Scientist: The target is the sporulation protein Cse60 from Paenibacillus, or possibly one domain of it. The site spans strands, a helix and nearby loops. The binder is a nanobody, numbered sequentially rather than by an antibody scheme.

Target sequence: MEVSRLKTKVRLLAHYQEGLLENEINEFLGGLELNGGEIIDIKYSSAVCLDKNSKSNDGTLELYSALVIYQIQKK

Starting nanobody: QVQLAESGGGLVQPGGSLRLSCSASGGTDSLLEMGWYRQAPGKQRELVASILLRGNGYTNYADSVKGRFTISRDNVEKRVYLEMNNLKPEDTAVYYCNAADKYDQYWGQGTQVTVSS

Co-folded model of the target and the binder:
Amino acid sequence: MEVSRLKTKVRLLAHYQEGLLENEINEFLGGLELNGGEIIDIKYSSAVCLDKNSKSNDGTLELYSALVIYQIQKK
Amino acid sequence: QVQLAESGGGLVQPGGSLRLSCSASGGTDSLLEMGWYRQAPGKQRELVASILLRGNGYTNYADSVKGRFTISRDNVEKRVYLEMNNLKPEDTAVYYCNAADKYDQYWGQGTQVTVSS
């Protein structure tokens, strides 16, 4: 039996809309499953700053980020 | 109303390169990110690459294009580019420019990229 050499990898995603981040995470998870990879964890974070051009009612801008930690078989 | 105009699509041989361009006009000061999606016949539209228009310009790439495609921006002109190298038949799709502000997304009409011998 060839011992599967698992490689732990990360994917960092960032968007200014929470829905865009959610969509990209789901797209990544679907592709990972089709390729035989496995999720280890997802770390979520957001950060807020002021941005008067952002169209928000309070002049704020929020960046939504996710670090996806996963495992794949190395070729 | 934000309007997006794409250019640079076409027919190219496997291994070839194309550069897509997208310009945004109409109320663009509120735009926060721009990018490219693609849709092949019978498939769902997928994100190819995106770039933030605030901060240092963080980029997101689909795994299938990492190392081959590069997104870049011109923040002054509100224009983004997608350099596509080492193109493969599976890259064949209609490529759509996308832009987003805090609440809404905007889409171009699409440009066809065909990778075939």

Colleague: All structures and binding effects here are computed, not measured. Each trial changes nanobody residues in the best design so far, the template.

Scientist: The first trial is E33Q/R54V. E33 in CDR1 hydrogen-bonds to target H15 and the Y16 backbone. R54 in CDR2 lies against target Y16 and L61 and forms a salt bridge with D51. What happens to affinity?

Colleague: It is predicted to fall sharply, and the model finds no reliable binding pose. Both charges disappear together, so either loss could be responsible.

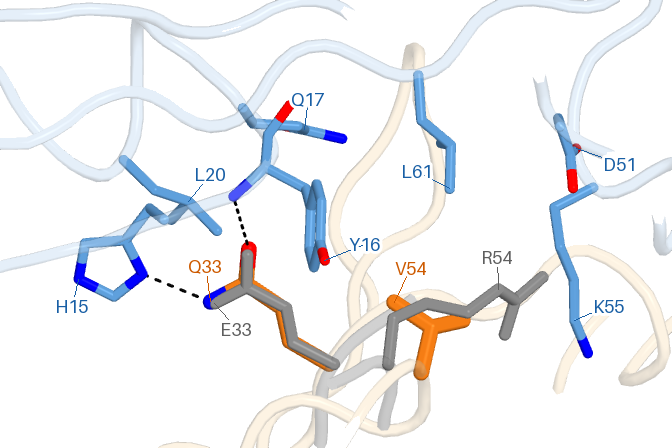
E33Q/R54V near target H15, Y16 and D51, with old side chains gray, new ones orange and target residues blue. Each close-up shows one of several predicted models, with close polar atoms joined by dashes; the text counts only contacts that most of the models share.

Scientist: E33D/Y106G shortens that same acid and strips a CDR3 ring that grazes target K55. Is it worse than the template?

Colleague: Yes, far worse in the prediction. D33 keeps both hydrogen bonds, while G106 has no lasting contact. The contacts don't explain so large a drop.

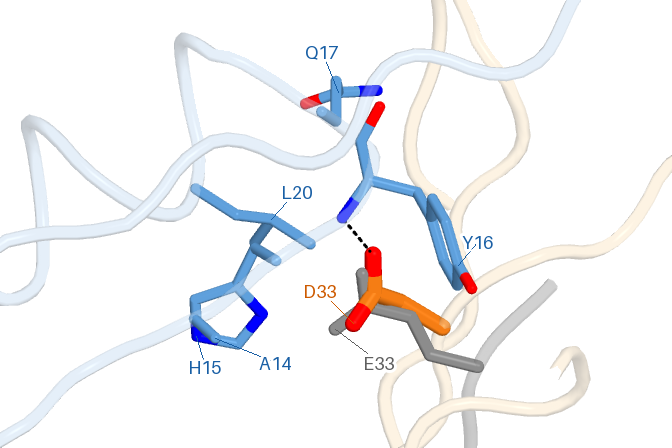
E33D beside target H15, Y16 and L20.

Scientist: In D29F/K102R, D29 in CDR1 brushes target N53, and K102 in CDR3 rests on target S56. Is that bad news?

Colleague: Yes, predicted binding suffers heavily, and no convincing pose emerges. Arginine retains the positive charge, but its shape or the new ring may be unsuitable.

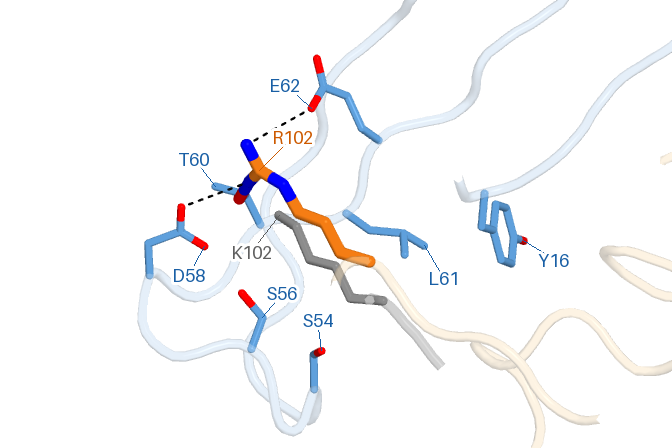
K102R near target S56, D58 and T60.

Scientist: Next is Y58F/A100V. Y58 in CDR2 touches target L12 and A14 and hydrogen-bonds to the L12 backbone. A100 in CDR3 hardly reaches target Q17 and L20. How does affinity respond?

Colleague: The prediction rises, and this becomes the template. F58 gives up the hydrogen bond but covers target L12, L13 and A14, while V100 settles against Q17 and L20. Better nonpolar packing at either position may explain it.

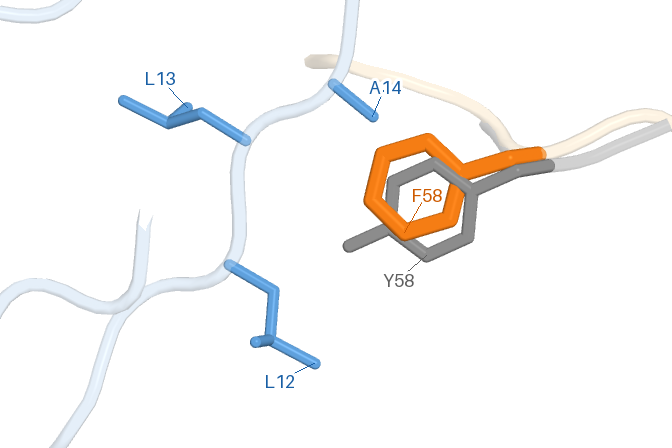
Y58F against target L12, L13 and A14.

Scientist: E33S/L52Y replaces the acid bonded to target H15 and a CDR2 leucine lying against target Y16. Does it bind less well?

Colleague: Much less well, by prediction, with no dependable pose. Serine may be too short to replace glutamate, or tyrosine too bulky beside target Y16.

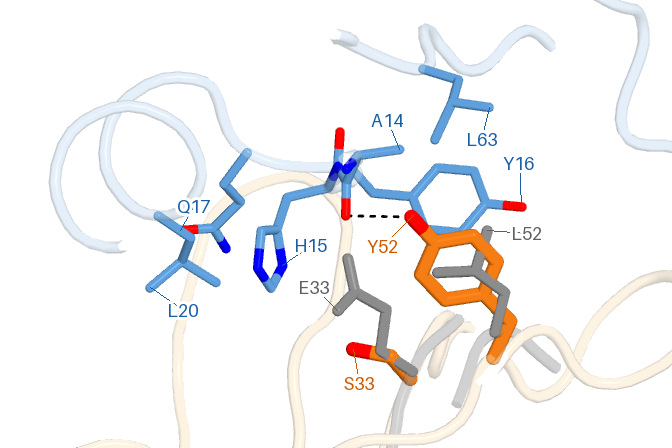
E33S/L52Y near target H15, Y16 and L63.

Scientist: L52I/V100A alters that leucine on target Y16 and the valine on target Q17 and L20. Does binding suffer?

Colleague: It does in the model. I52 touches target A14 as well as Y16, but A100 scarcely meets its partners. Lost packing or isoleucine's different branching could be the cost.

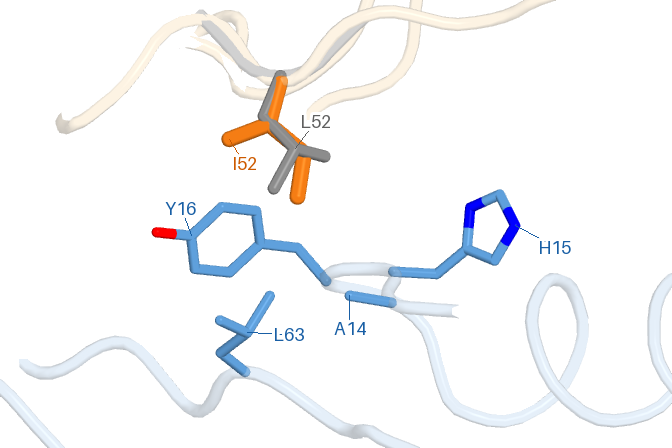
L52I beside target A14 and Y16.

Scientist: What does L32F/L52I do? Both leucines contact target Y16, and L32 in CDR1 also meets target L61.

Colleague: It greatly reduces predicted affinity. F32 reaches further, to target D51 and S54, and I52 stays on Y16, but binder E33 and R54 stop packing there. The bigger ring may crowd its neighbours.

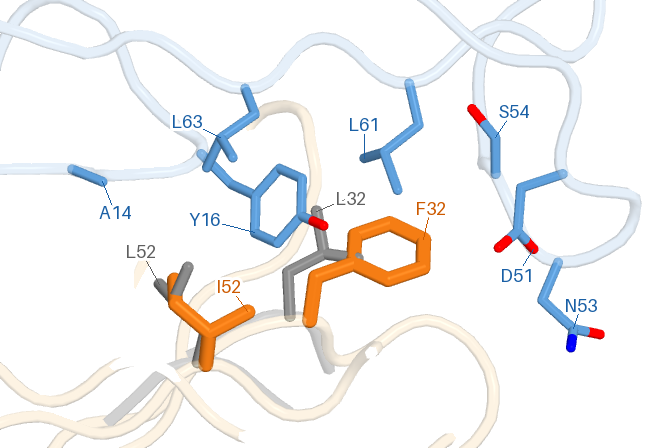
L32F/L52I around target Y16, D51 and L61.

Scientist: L32I/R54P changes the leucine on target Y16 and L61 and the arginine paired with target D51. Is this variant weaker?

Colleague: The model rates it far weaker. Both new residues contact target Y16 and L61, but the salt bridge is gone. That loss, or proline's constraint on the loop, may matter.

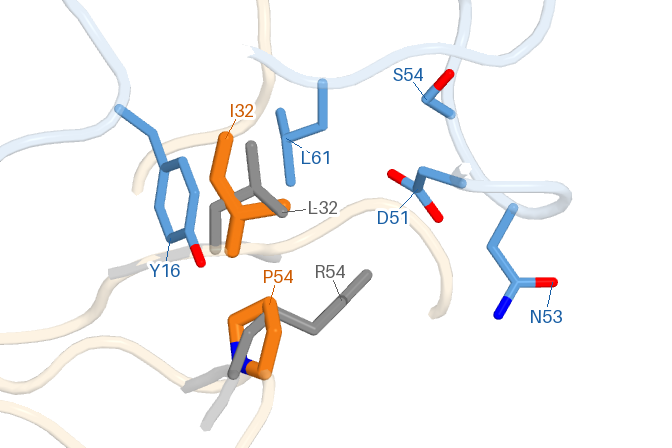
L32I/R54P near target Y16, D51 and L61.

Scientist: Now L52W/Y103M. L52 sits on target Y16, while Y103 in CDR3 touches target S56 and hydrogen-bonds to the N57 backbone. Good news or bad?

Colleague: Bad, with a large predicted loss. W52 adds a hydrogen bond to the target A14 backbone and reaches L63, while M103 only skims Q17 and K55. The added contacts may not offset tryptophan's bulk or the missing tyrosine.

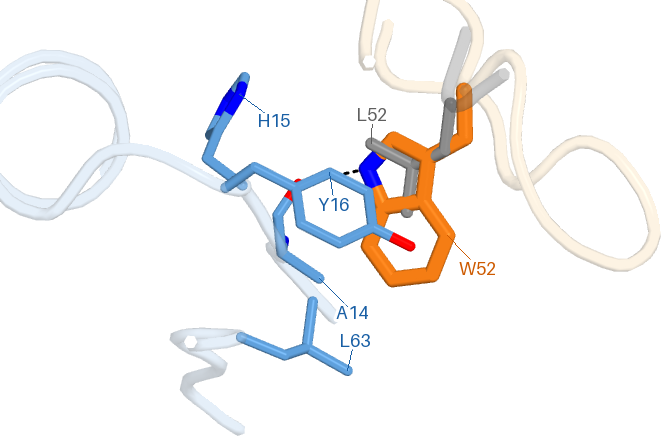
L52W among target A14, Y16 and L63.

Scientist: In F58I/D101G, F58 covers target L12 through A14. D101 in CDR3 forms a salt bridge with target K55, and its backbone bonds to Q17. Where does affinity go?

Colleague: Down, the model predicts. I58 retains only target A14, and G101 keeps the backbone bond without the salt bridge. Reduced strand coverage is one plausible cause.

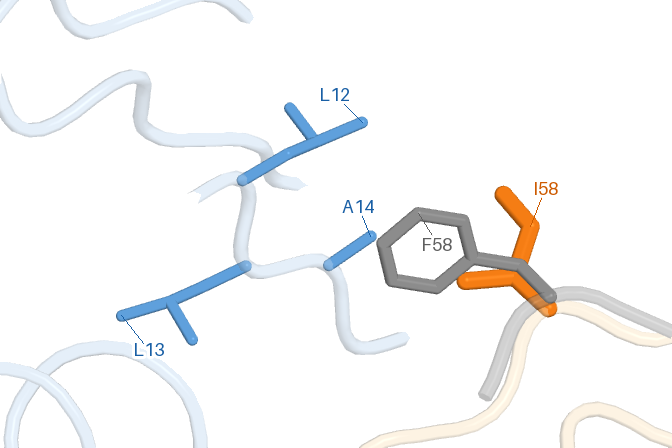
F58I beside target L12, L13 and A14.

Scientist: F58I/K102S replaces the same ring, plus the lysine that touches target S56 and hydrogen-bonds to T60. Is it worse?

Colleague: Yes, it is predicted to be. Again I58 holds only target A14, and S102 makes just glancing contacts. Two losses with isoleucine suggest the strand prefers a ring, though neither isolates that change.

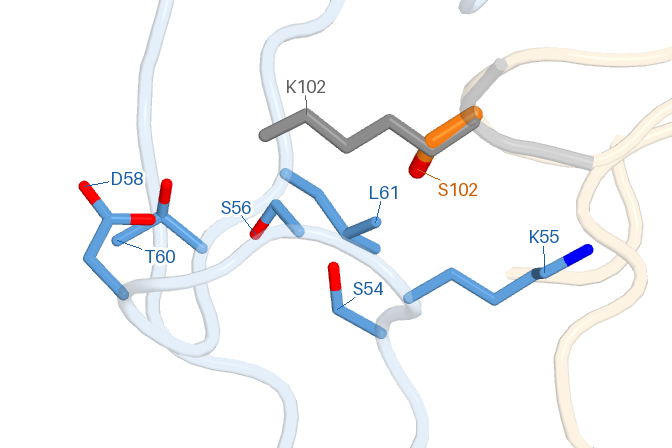
K102S near target S56 and T60.

Scientist: R54N/F58Y changes the arginine on target Y16 and D51 and the ring on target L12 through A14. Does that hurt?

Colleague: Yes, predicted binding weakens. Y58 regains its bond to the target L12 backbone but loses L13. N54 has no salt bridge and only grazes target Y16. Both effects may contribute.

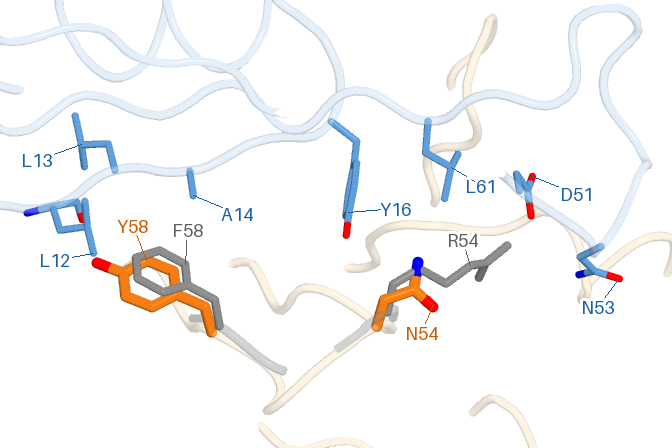
R54N/F58Y near target L12, L13, Y16 and D51.

Scientist: What about D29E/V100A? D29 makes faint contact with target N53, and V100 lies against target Q17 and L20.

Colleague: Predicted affinity stays about the same, and the template stands. Both new side chains barely reach those partners. Unless E29 compensates, valine contributes little, which points toward Y58F in the earlier gain and L52I in the L52I/V100A loss.

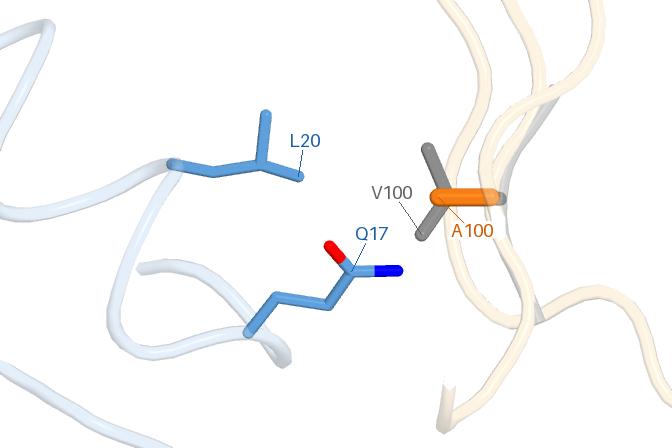
V100A beside target Q17 and L20.

Scientist: In L32G/S50Y, L32 contacts target Y16 and L61, and S50 in CDR2 just reaches target H15. Does it fall below the template?

Colleague: No, it is predicted to bind better and becomes the template. G32 hardly touches target Y16, but Y50 lies against H15 and E24, hydrogen-bonding to both and to the A14 backbone. Tyrosine probably fills space that serine leaves empty, though glycine may also help.

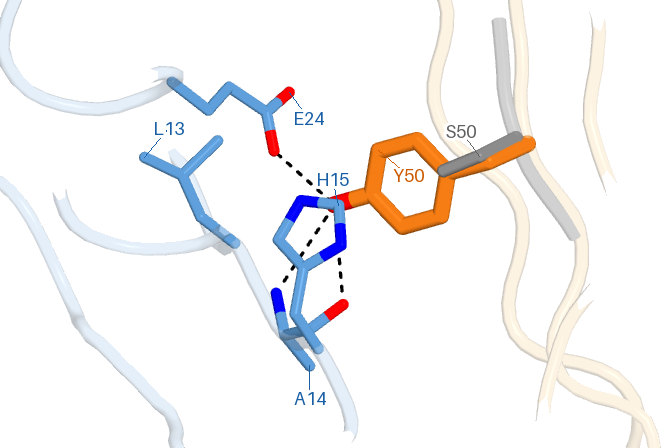
S50Y among target A14, H15 and E24.

Scientist: Take K102N/Y103L. K102 now forms a salt bridge with target D58 and hydrogen-bonds to T60, while Y103 rests on target K55 and S56. Is that harmful?

Colleague: Very, according to the model, which finds no trustworthy pose. Asparagine lacks lysine's reach and charge, a likely problem, although the lost ring could contribute.

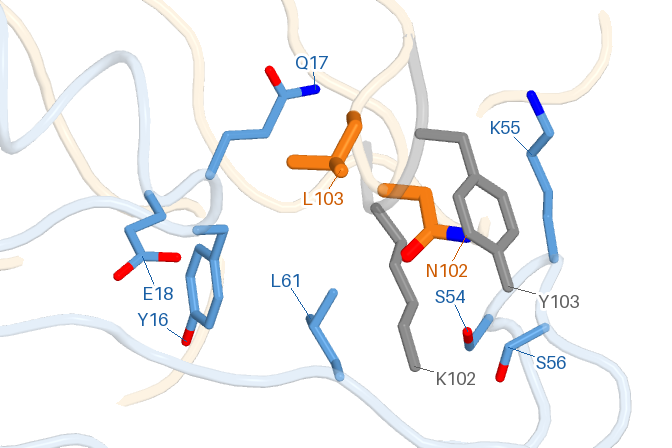
K102N/Y103L overlaid on the earlier design's pose, near target K55, S56 and L61.

Scientist: Y50K/L52V swaps the tyrosine bonded to target A14, H15 and E24 and the leucine on target Y16. What is the effect?

Colleague: A steep predicted fall. K50 keeps the bond to the target A14 backbone but loses those to H15 and E24, while V52 still touches Y16. Lysine's charge apparently cannot replace the ring's fit, though the smaller valine may share the blame.

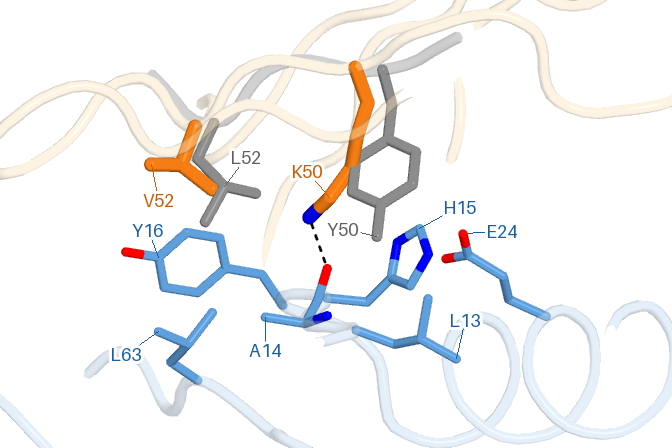
Y50K/L52V near target A14, H15, Y16 and E24.

Scientist: In Y103K/D104E, Y103 lies on target K55 and S56. Its neighbour D104 has a salt bridge to K55 and a backbone bond to target Q17. Is this one worse?

Colleague: No, it is predicted to be roughly equivalent, so the template stays. K103 pairs with target D58, and E104 keeps only the backbone bond. One salt bridge may compensate for the other.

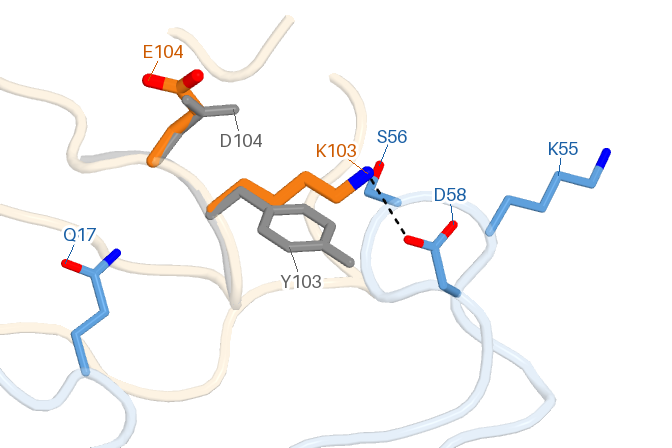
Y103K/D104E near target Q17, K55 and D58.

Scientist: And G32A/D101S? G32 grazes target Y16, while D101 has its salt bridge to target K55 and backbone bond to Q17. Is that bad for binding?

Colleague: No, predicted binding improves, and both changes carry forward. A32 meets target Y16 and L61, and S101 keeps the backbone bond. Binder S30 and K102 gain hydrogen bonds to target N57. The added methyl or the rearranged loop contacts could explain the gain, and the salt bridge seems dispensable.

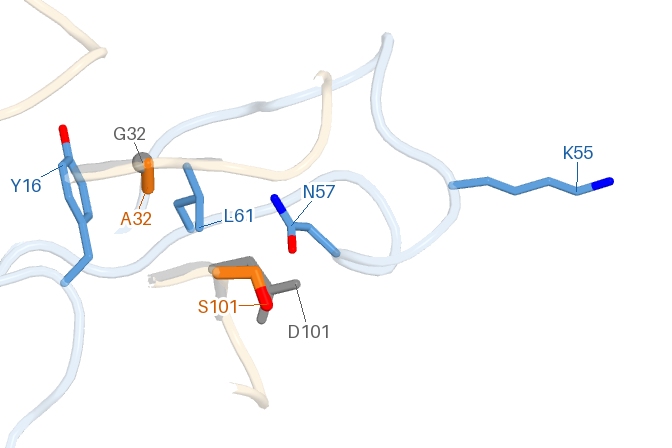
G32A/D101S near target Y16, K55, N57 and L61.

Scientist: Which design is best overall?

Colleague: That one, carrying L32A/S50Y/Y58F/A100V/D101S relative to the start. It is predicted to bind far better, with a confidently modelled interface.

Final nanobody: QVQLAESGGGLVQPGGSLRLSCSASGGTDSLAEMGWYRQAPGKQRELVAYILLRGNGFTNYADSVKGRFTISRDNVEKRVYLEMNNLKPEDTAVYYCNAVSKYDQYWGQGTQVTVSS

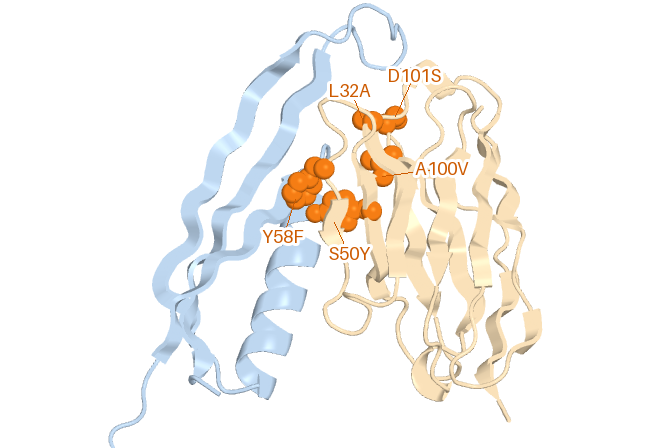
The final complex, with the target pale blue, the binder pale orange and side chains that differ from the start as orange spheres.

Scientist: So what does this target want from a binder?

Colleague: The predictions favor phenylalanine at binder position 58, covering target L12 through A14, and tyrosine at 50, bonding to target A14, H15 and E24. Around target Y16, they favor a small residue at 32 and leucine at 52. They also favor keeping E33 for target H15, R54 for target D51, and K102 for target N57 and T60. Binder positions 101 and 104 hold target Q17 through their backbones, and 100 seems tolerant of alanine or valine.

Avoid aromatic bulk at 32 or 52, isoleucine at 58, and replacing E33, L52, R54 or K102, since every such variant is predicted to bind worse. Because changes come in pairs, these preferences are inferences. Extra contacts alone do not ensure better predicted binding.